Mutating a minibinder against a DUF1643 domain-containing protein

The surface that this minibinder covered on its target, a DUF1643 domain-containing protein, was part loop and part helix. The loop presented a leucine, a tyrosine and a valine flanked by arginines, while the helix added a proline and more arginines. The 65-residue binder lay across this surface with its first two helices and the loop joining them.

Target sequence: MSATISADGVYRYELSRSLYRLSPTAGGTCLFVMLNPSTADANTDDPTIRRCIGFAAAWDFAQFDVVNLFAYRATDPADLLRARAAGDDVVGPDNDEHIVNAHRRADRTVVAWGAKAPADRVADVVDMLGRGLYCLGTTKDGSPRHPLYVRADTDLVEWGSNA

Starting binder sequence: DEKKERAFLLKQALKSWKAIEEDSDEKLTKADGFNLYSSFMDSPEYPTTDESFEKVLKENGLEVV

The predicted pose of the binder on its target:
Amino acid sequence: MSATISADGVYRYELSRSLYRLSPTAGGTCLFVMLNPSTADANTDDPTIRRCIGFAAAWDFAQFDVVNLFAYRATDPADLLRARAAGDDVVGPDNDEHIVNAHRRADRTVVAWGAKAPADRVADVVDMLGRGLYCLGTTKDGSPRHPLYVRADTDLVEWGSNA
Amino acid sequence: DEKKERAFLLKQALKSWKAIEEDSDEKLTKADGFNLYSSFMDSPEYPTTDESFEKVLKENGLEVV
């Protein structure tokens, strides 16, 4: 269990969990790309991370990593969006580097930031990630669904343009 | 505080449950419902058990298949 949190505690750039106890013969790394971190850290899981554990174990991965469109830690996404509207740096100065490096390490990248993600930030991150993305299904506007809003047995599907 | 946090988590669990039912037009299985509820509410101080889960179903008018 690990997490990369800024010295002032404002940003969580990355979170990782090992799954070898659940799937000792499993291999590979799954990356989840969500909206922003809540309170989960190196020692504590939140509901989202617990759900991700279930998915990644069911998909037979040895490990999963989490990065976010915004590294700013907030339990309620409304607080994130309010901070952004106020002019705060909610992305975080190191976040893009963490996204790119985590994606490079992953065997499967699952996007799951939901319908409330700002379109301009989505476009920037999609440009970083490129092709070959997966999701847990899409909302009516095509946004990739969050792990807490799908069934536990949901299968991965391709997301975005593969051209 | 702890009481407010648990009330918030319960509200979020019920919201997620109803959203999944509405999207699929199906009731959750007992296993799916237990897993979803436990993701929000399970803790060392308040472990989710079959008994506590059944109580939540009754108190909130939730049904499983």

Every structure and outcome here was predicted by a model, and none was tested experimentally. A script chose the mutations and applied them to the best design so far, called the reference, beginning with the starting binder.

Design 1. E26K came out behind the starting binder in the prediction. Glu26, in the binder's connecting loop, had held the target's Arg151 through a salt bridge and a backbone hydrogen bond. Lys26 made no lasting contact, and the hydrogen bond from binder Ser24 to Arg151 also disappeared. Putting a positive charge beside the arginine probably disturbed this part of the interface.

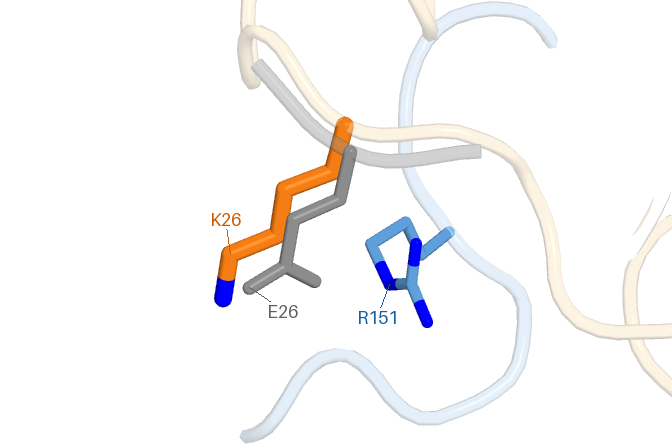
E26K beside the target's Arg151, with the old side chain in gray, the new one in orange and the target in blue. Only one of the repeated predictions is pictured each time, with dashes for its possible hydrogen bonds; the text follows the consensus of the predictions, so the two can differ.

Design 2. With S24D, the modelled interaction got stronger. Ser24, on the binder's first helix, had formed a hydrogen bond with the target's Arg151, and aspartate turned this into a salt bridge. Binder Asp23 also settled against target Arg145, and binder Asp32 against Arg151. These gains apparently outweighed the loss of the Glu26 salt bridge and of binder Leu36's contact with target Arg51. This design became the reference.

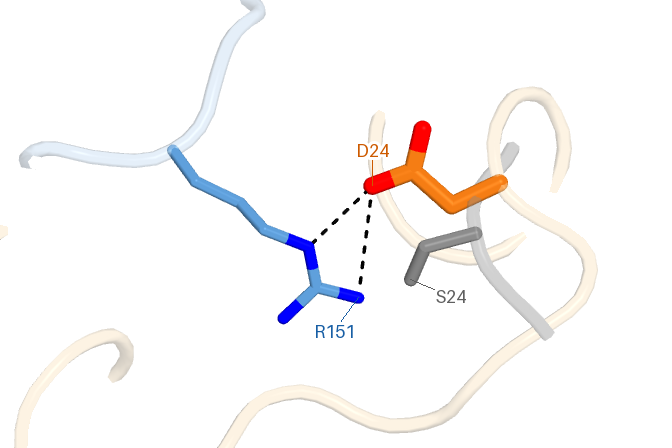
S24D and the target's Arg151.

Design 3. I20L was predicted to be very harmful. Ile20, on the binder's first helix, rested against the target's Tyr149 and Val150, and leucine reached the same residues. Elsewhere, binder Asp23 lost its packing against target Arg145, while binder Leu9 met target Pro47 and the Glu26 salt bridge returned. These contacts did not readily explain so large a drop, though the site may prefer isoleucine's branching close to the backbone.

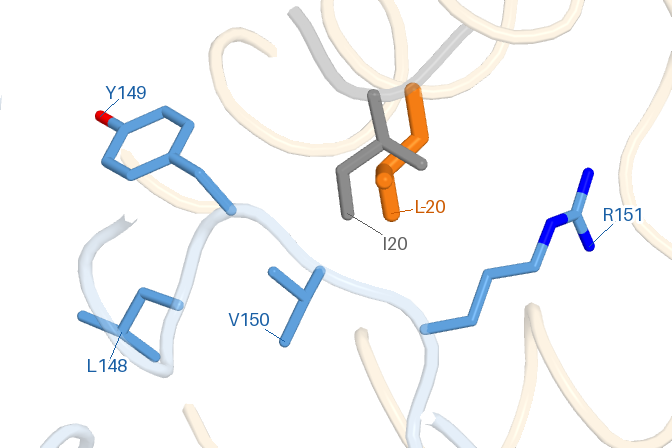
I20L with the target's Leu148, Tyr149, Val150 and Arg151.

Design 4. S39G fell far behind the reference in the prediction. Ser39, on the binder's second helix, had made a backbone hydrogen bond to the target's Arg50, whereas glycine only grazed Arg50, Arg51 and Ala152. The binder shifted, bringing its Glu5, Phe8 and Leu9 onto the target's helix but breaking the salt bridge between its Asp24 and Arg151. Glycine's flexibility may have loosened the second helix.

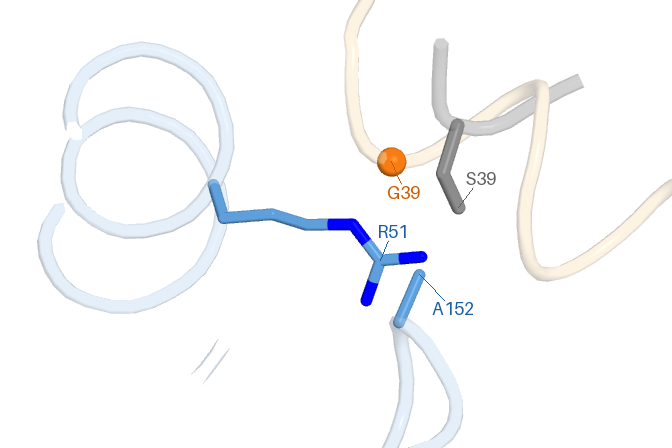
S39G near the target's Arg51 and Ala152, with the old binder laid onto the new pose.

Design 5. The modelled interaction weakened with N35Q. Asn35, on the binder's second helix, hydrogen-bonded to the target's Arg51 and touched Ala152, and glutamine did the same. The contacts therefore offered no explanation, although a longer, more flexible side chain may cost more to hold in place.

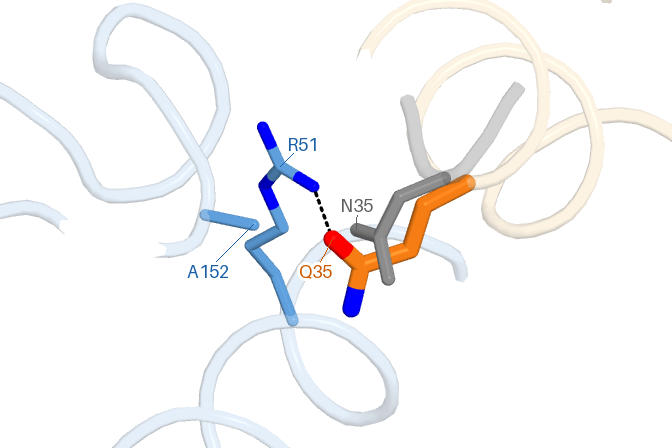
N35Q beside the target's Arg51 and Ala152.

Design 6. A19G did substantial harm in the prediction. The methyl group of Ala19, on the binder's first helix, had lain against the target's Tyr149. With glycine there, the model could no longer place the binder reliably. Losing that small nonpolar contact and destabilizing the helix were both plausible causes.

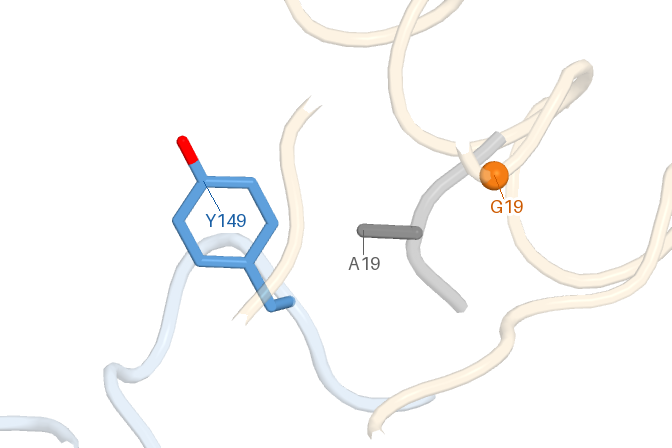
A19G and the target's Tyr149.

Design 7. S16R/K27Q/L28P came out far behind in the prediction. In the reference, binder Ser16 hydrogen-bonded to the backbone of target Leu148 and leaned on Tyr149. In the binder's loop, Lys27 made a backbone hydrogen bond to target Arg151, which Leu28 just brushed. The mutant had no dependable binding arrangement. Arginine might have crowded the first helix's contact face, or proline might have distorted the loop, but their effects could not be separated.

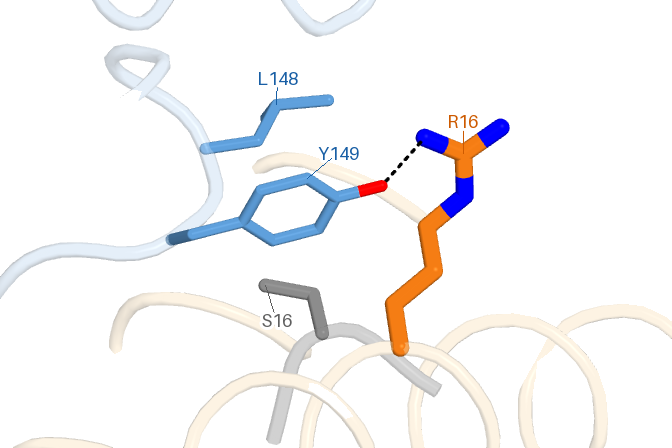
S16R with the target's Leu148 and Tyr149.

Design 8. D32E was predicted to be harmful. Asp32, on the binder's second helix, lay against the target's Arg151 and formed a salt bridge with it, while sitting near the negatively charged target Asp153. Glutamate preserved all of this, so the contacts left the result unexplained. The shorter acid may simply have suited the spacing better.

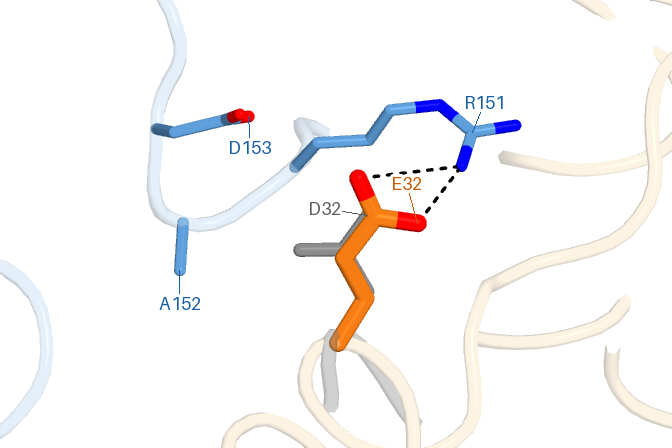
D32E beside the target's Arg151, Ala152 and Asp153.

Design 9. S39H made the modelled interaction much weaker. Histidine kept the backbone hydrogen bond to the target's Arg50 and added packing against Arg50 and Arg51, while binder Asn35 lost touch with target Ala152. The added contact did not pay off, perhaps because a rigid, polar ring was a poor match for these arginines.

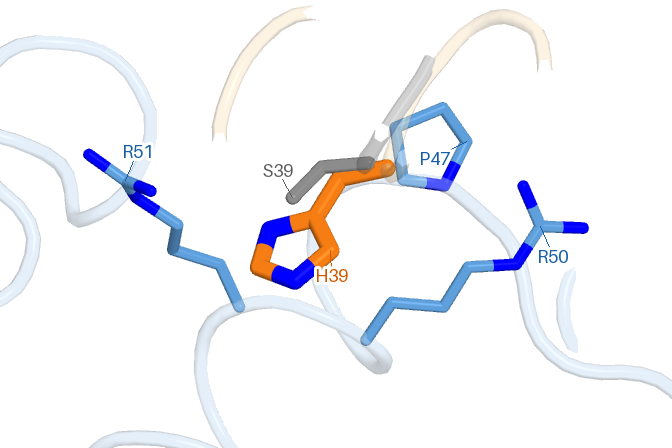
S39H with the target's Pro47, Arg50 and Arg51.

Design 10. S39L came out ahead in the prediction. Leucine also kept the backbone hydrogen bond to the target's Arg50, and it nestled against Pro47 as well as Arg50 and Arg51. The binder regained the Glu26 salt bridge, although its Asp32 and Asn35 lost packing against target Arg151 and Ala152, respectively. A nonpolar, helix-friendly side chain probably suited the proline ring and the arginines' hydrocarbon stems better than serine, glycine or histidine did. S39L joined S24D in the reference.

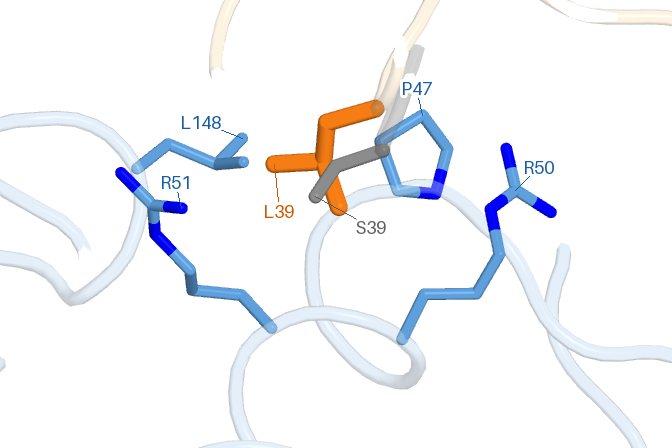
S39L with the target's Pro47, Arg50, Arg51 and Leu148.

Design 11. S16A/A19E/A31K was predicted to be helpful. On the binder's first helix, Ala16 gave up serine's hydrogen bond to the backbone of target Leu148 but stayed against Tyr149. Glu19 lay on that tyrosine, as alanine had, and position 31 on the second helix made no consistent contact before or after. Glutamate may have covered more of the ring, and Ala16 may have steadied the helix, but this design alone could not assign the credit. All three mutations were carried into the reference.

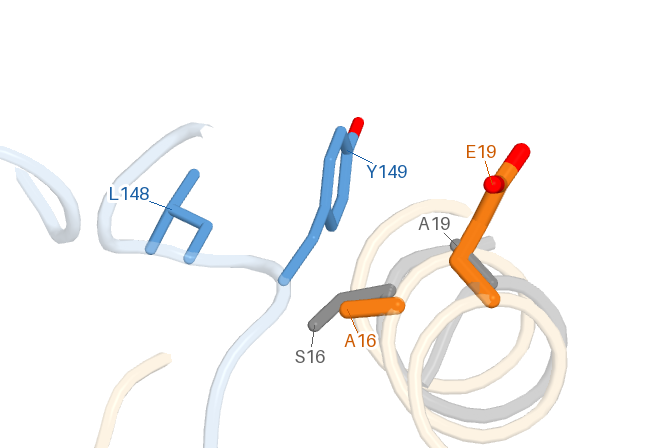
S16A and A19E beside the target's Leu148 and Tyr149.

Design 12. L28T left the binder far behind in the prediction. In the reference, Leu28 in the binder's loop rested on the target's Arg151, and with threonine the binder's placement became uncertain. The shorter, more polar side chain may have failed to support either the arginine or the shape of the loop.

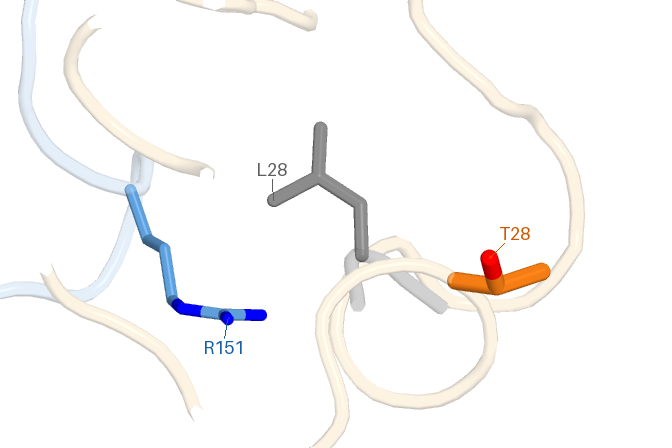
L28T near the target's Arg151, with the variant laid onto the earlier design's pose.

Design 13. E19A/N35E/V56F was predicted to be harmless, finishing about level with the reference, which was retained. Binder Ala19 still touched the target's Tyr149. Glu35 lost asparagine's hydrogen bond to target Arg51 and only skimmed Ala152, forming no salt bridge despite its charge. Position 56, on the binder's third helix, stayed out of the interface. The level result could have concealed opposing effects.

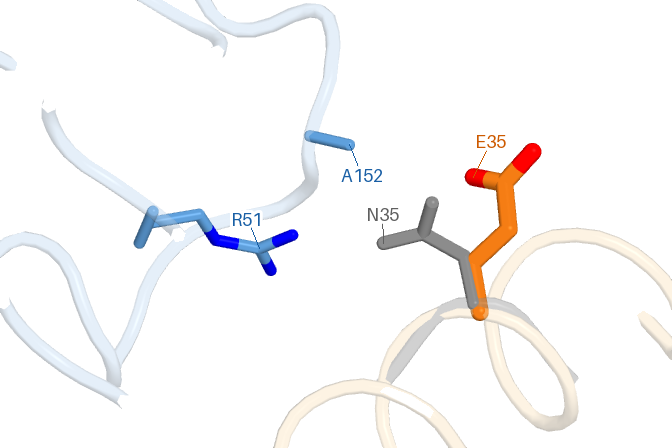
N35E with the target's Arg51 and Ala152.

Design 14. The modelled interaction got far weaker with D32E/D42N/E54K. Binder Asp32 had formed a salt bridge with the target's Arg151, while Asp42 in a loop and Glu54 on the third helix had no regular partner on the target. The model found no trustworthy pose for the mutant. D32E had already been unfavorable alone, and the other mutations removed negative charge from a binder facing an arginine-rich site, which may have added to the damage.

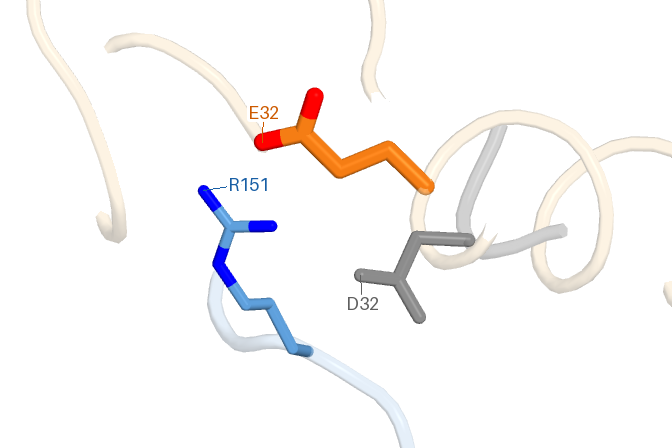
D32E near the target's Arg151, with the variant superimposed on the earlier design's pose.

Design 15. E45Q made essentially no difference to the prediction and was not adopted. Neither glutamate nor glutamine at this binder loop position engaged the target consistently, which probably explained why the charge was dispensable. Binder Leu39 lost its contact with target Leu148 at no evident cost.

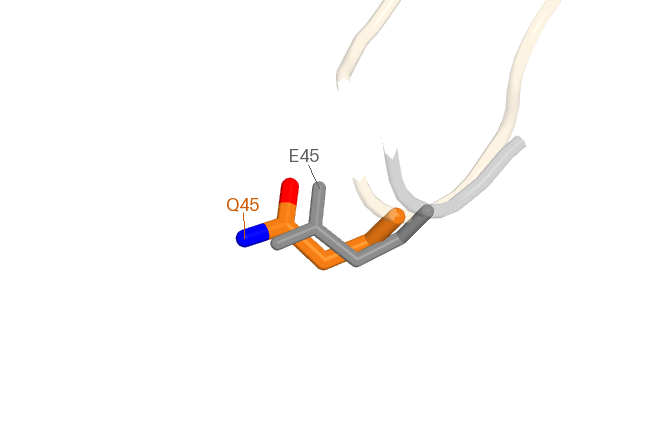
E45Q, with no target residue near enough to be drawn.

Design 16. E19A on its own was predicted to be strongly harmful. Both side chains lay against the target's Tyr149, so the contacts did not account for the difference, though glutamate offers the ring a larger surface. This reversal suggested that binder Glu19 had contributed to the gain in design 11. It also hinted that N35E or V56F had compensated in design 13, by a route the contacts did not reveal.

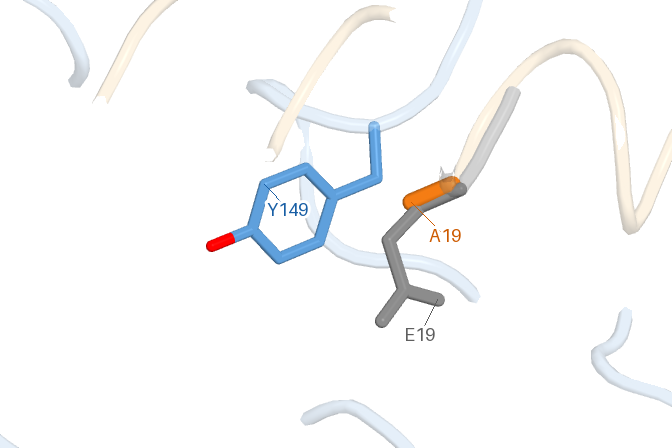
E19A and the target's Tyr149.

Design 17. I20R sharply weakened the modelled interaction. Binder Ile20 had covered the target's Tyr149 and Val150, and with arginine the model could not settle on a complex. A long, positive side chain was probably ill suited to a nonpolar patch flanked by the target's Arg145 and Arg151.

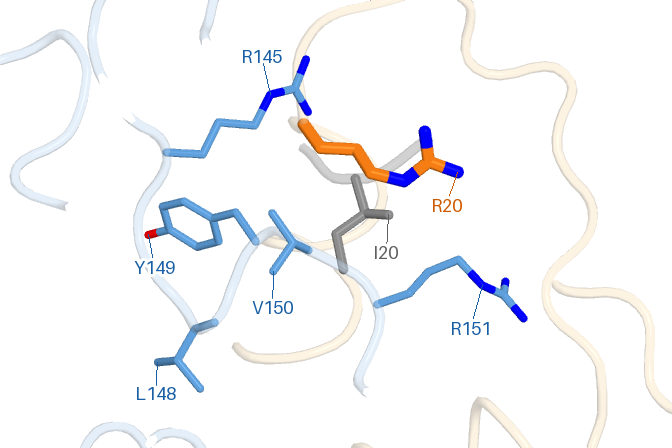
I20R among the target's Arg145, Leu148, Tyr149, Val150 and Arg151.

Design 18. E19S/E22K/D23I trailed the reference by a wide margin in the prediction. On the binder's first helix, Glu19 had rested on target Tyr149, Glu22 had lightly touched Lys140, and Asp23 had formed a closely packed salt bridge with Arg145. The mutant could not be positioned with confidence. A smaller residue on the tyrosine, a positive charge near Lys140 and the loss of the acid facing Arg145 could each have contributed.

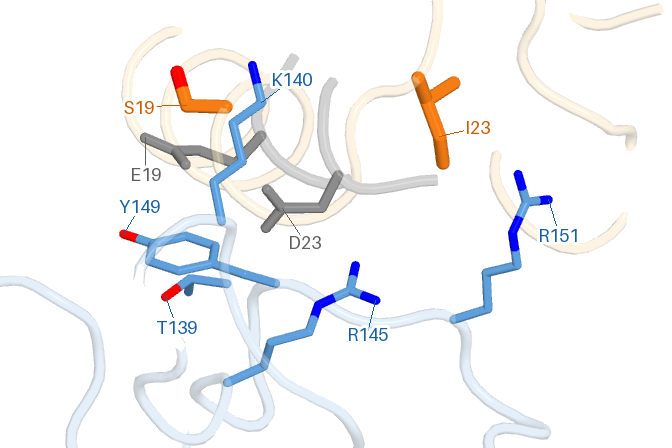
D23I and E19S with the target's Thr139, Lys140, Arg145, Tyr149 and Arg151, the variant laid onto the earlier design's pose.

The best binder overall was design 11, which carried S16A/A19E/S24D/A31K/S39L. It came out far ahead of the starting binder in the prediction, and its interface was modelled with confidence.

Final binder sequence: DEKKERAFLLKQALKAWKEIEEDDDEKLTKKDGFNLYSLFMDSPEYPTTDESFEKVLKENGLEVV

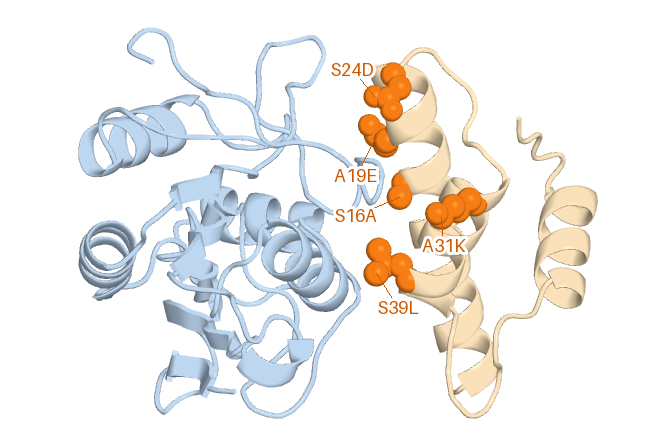
The whole final complex, with the target in pale blue, the binder in pale orange and the side chains that differ from the start as orange spheres.

Taken together, the predictions favored short acidic side chains facing the arginines of the target's loop. In the final binder, Asp23 paired with Arg145, Asp32 with Arg151, and Asp24 with both, while Leu28 lay alongside Arg151. Around the target's Tyr149, they favored the binder's Ala16, Glu19 and Ile20, with isoleucine also reaching Val150, although alanine at position 16 was never tested alone. Against the target's helix, they favored an aliphatic side chain at binder position 39, where leucine covered Pro47, Arg50 and Arg51, and the short amide of Asn35 hydrogen-bonded to Arg51. Binder Phe40, on target Pro47 and Leu148, and Phe8, on target Thr75, added packing but were never varied.

The predictions disfavored positive charge at binder positions 20 and 26, glycine at helical positions 19 and 39, a return to alanine at 19, histidine at 39 and threonine at 28. Even the conservative I20L, N35Q and D32E came out behind, suggesting that this surface called for the appropriate side-chain length and branching as well as matching charge and polarity.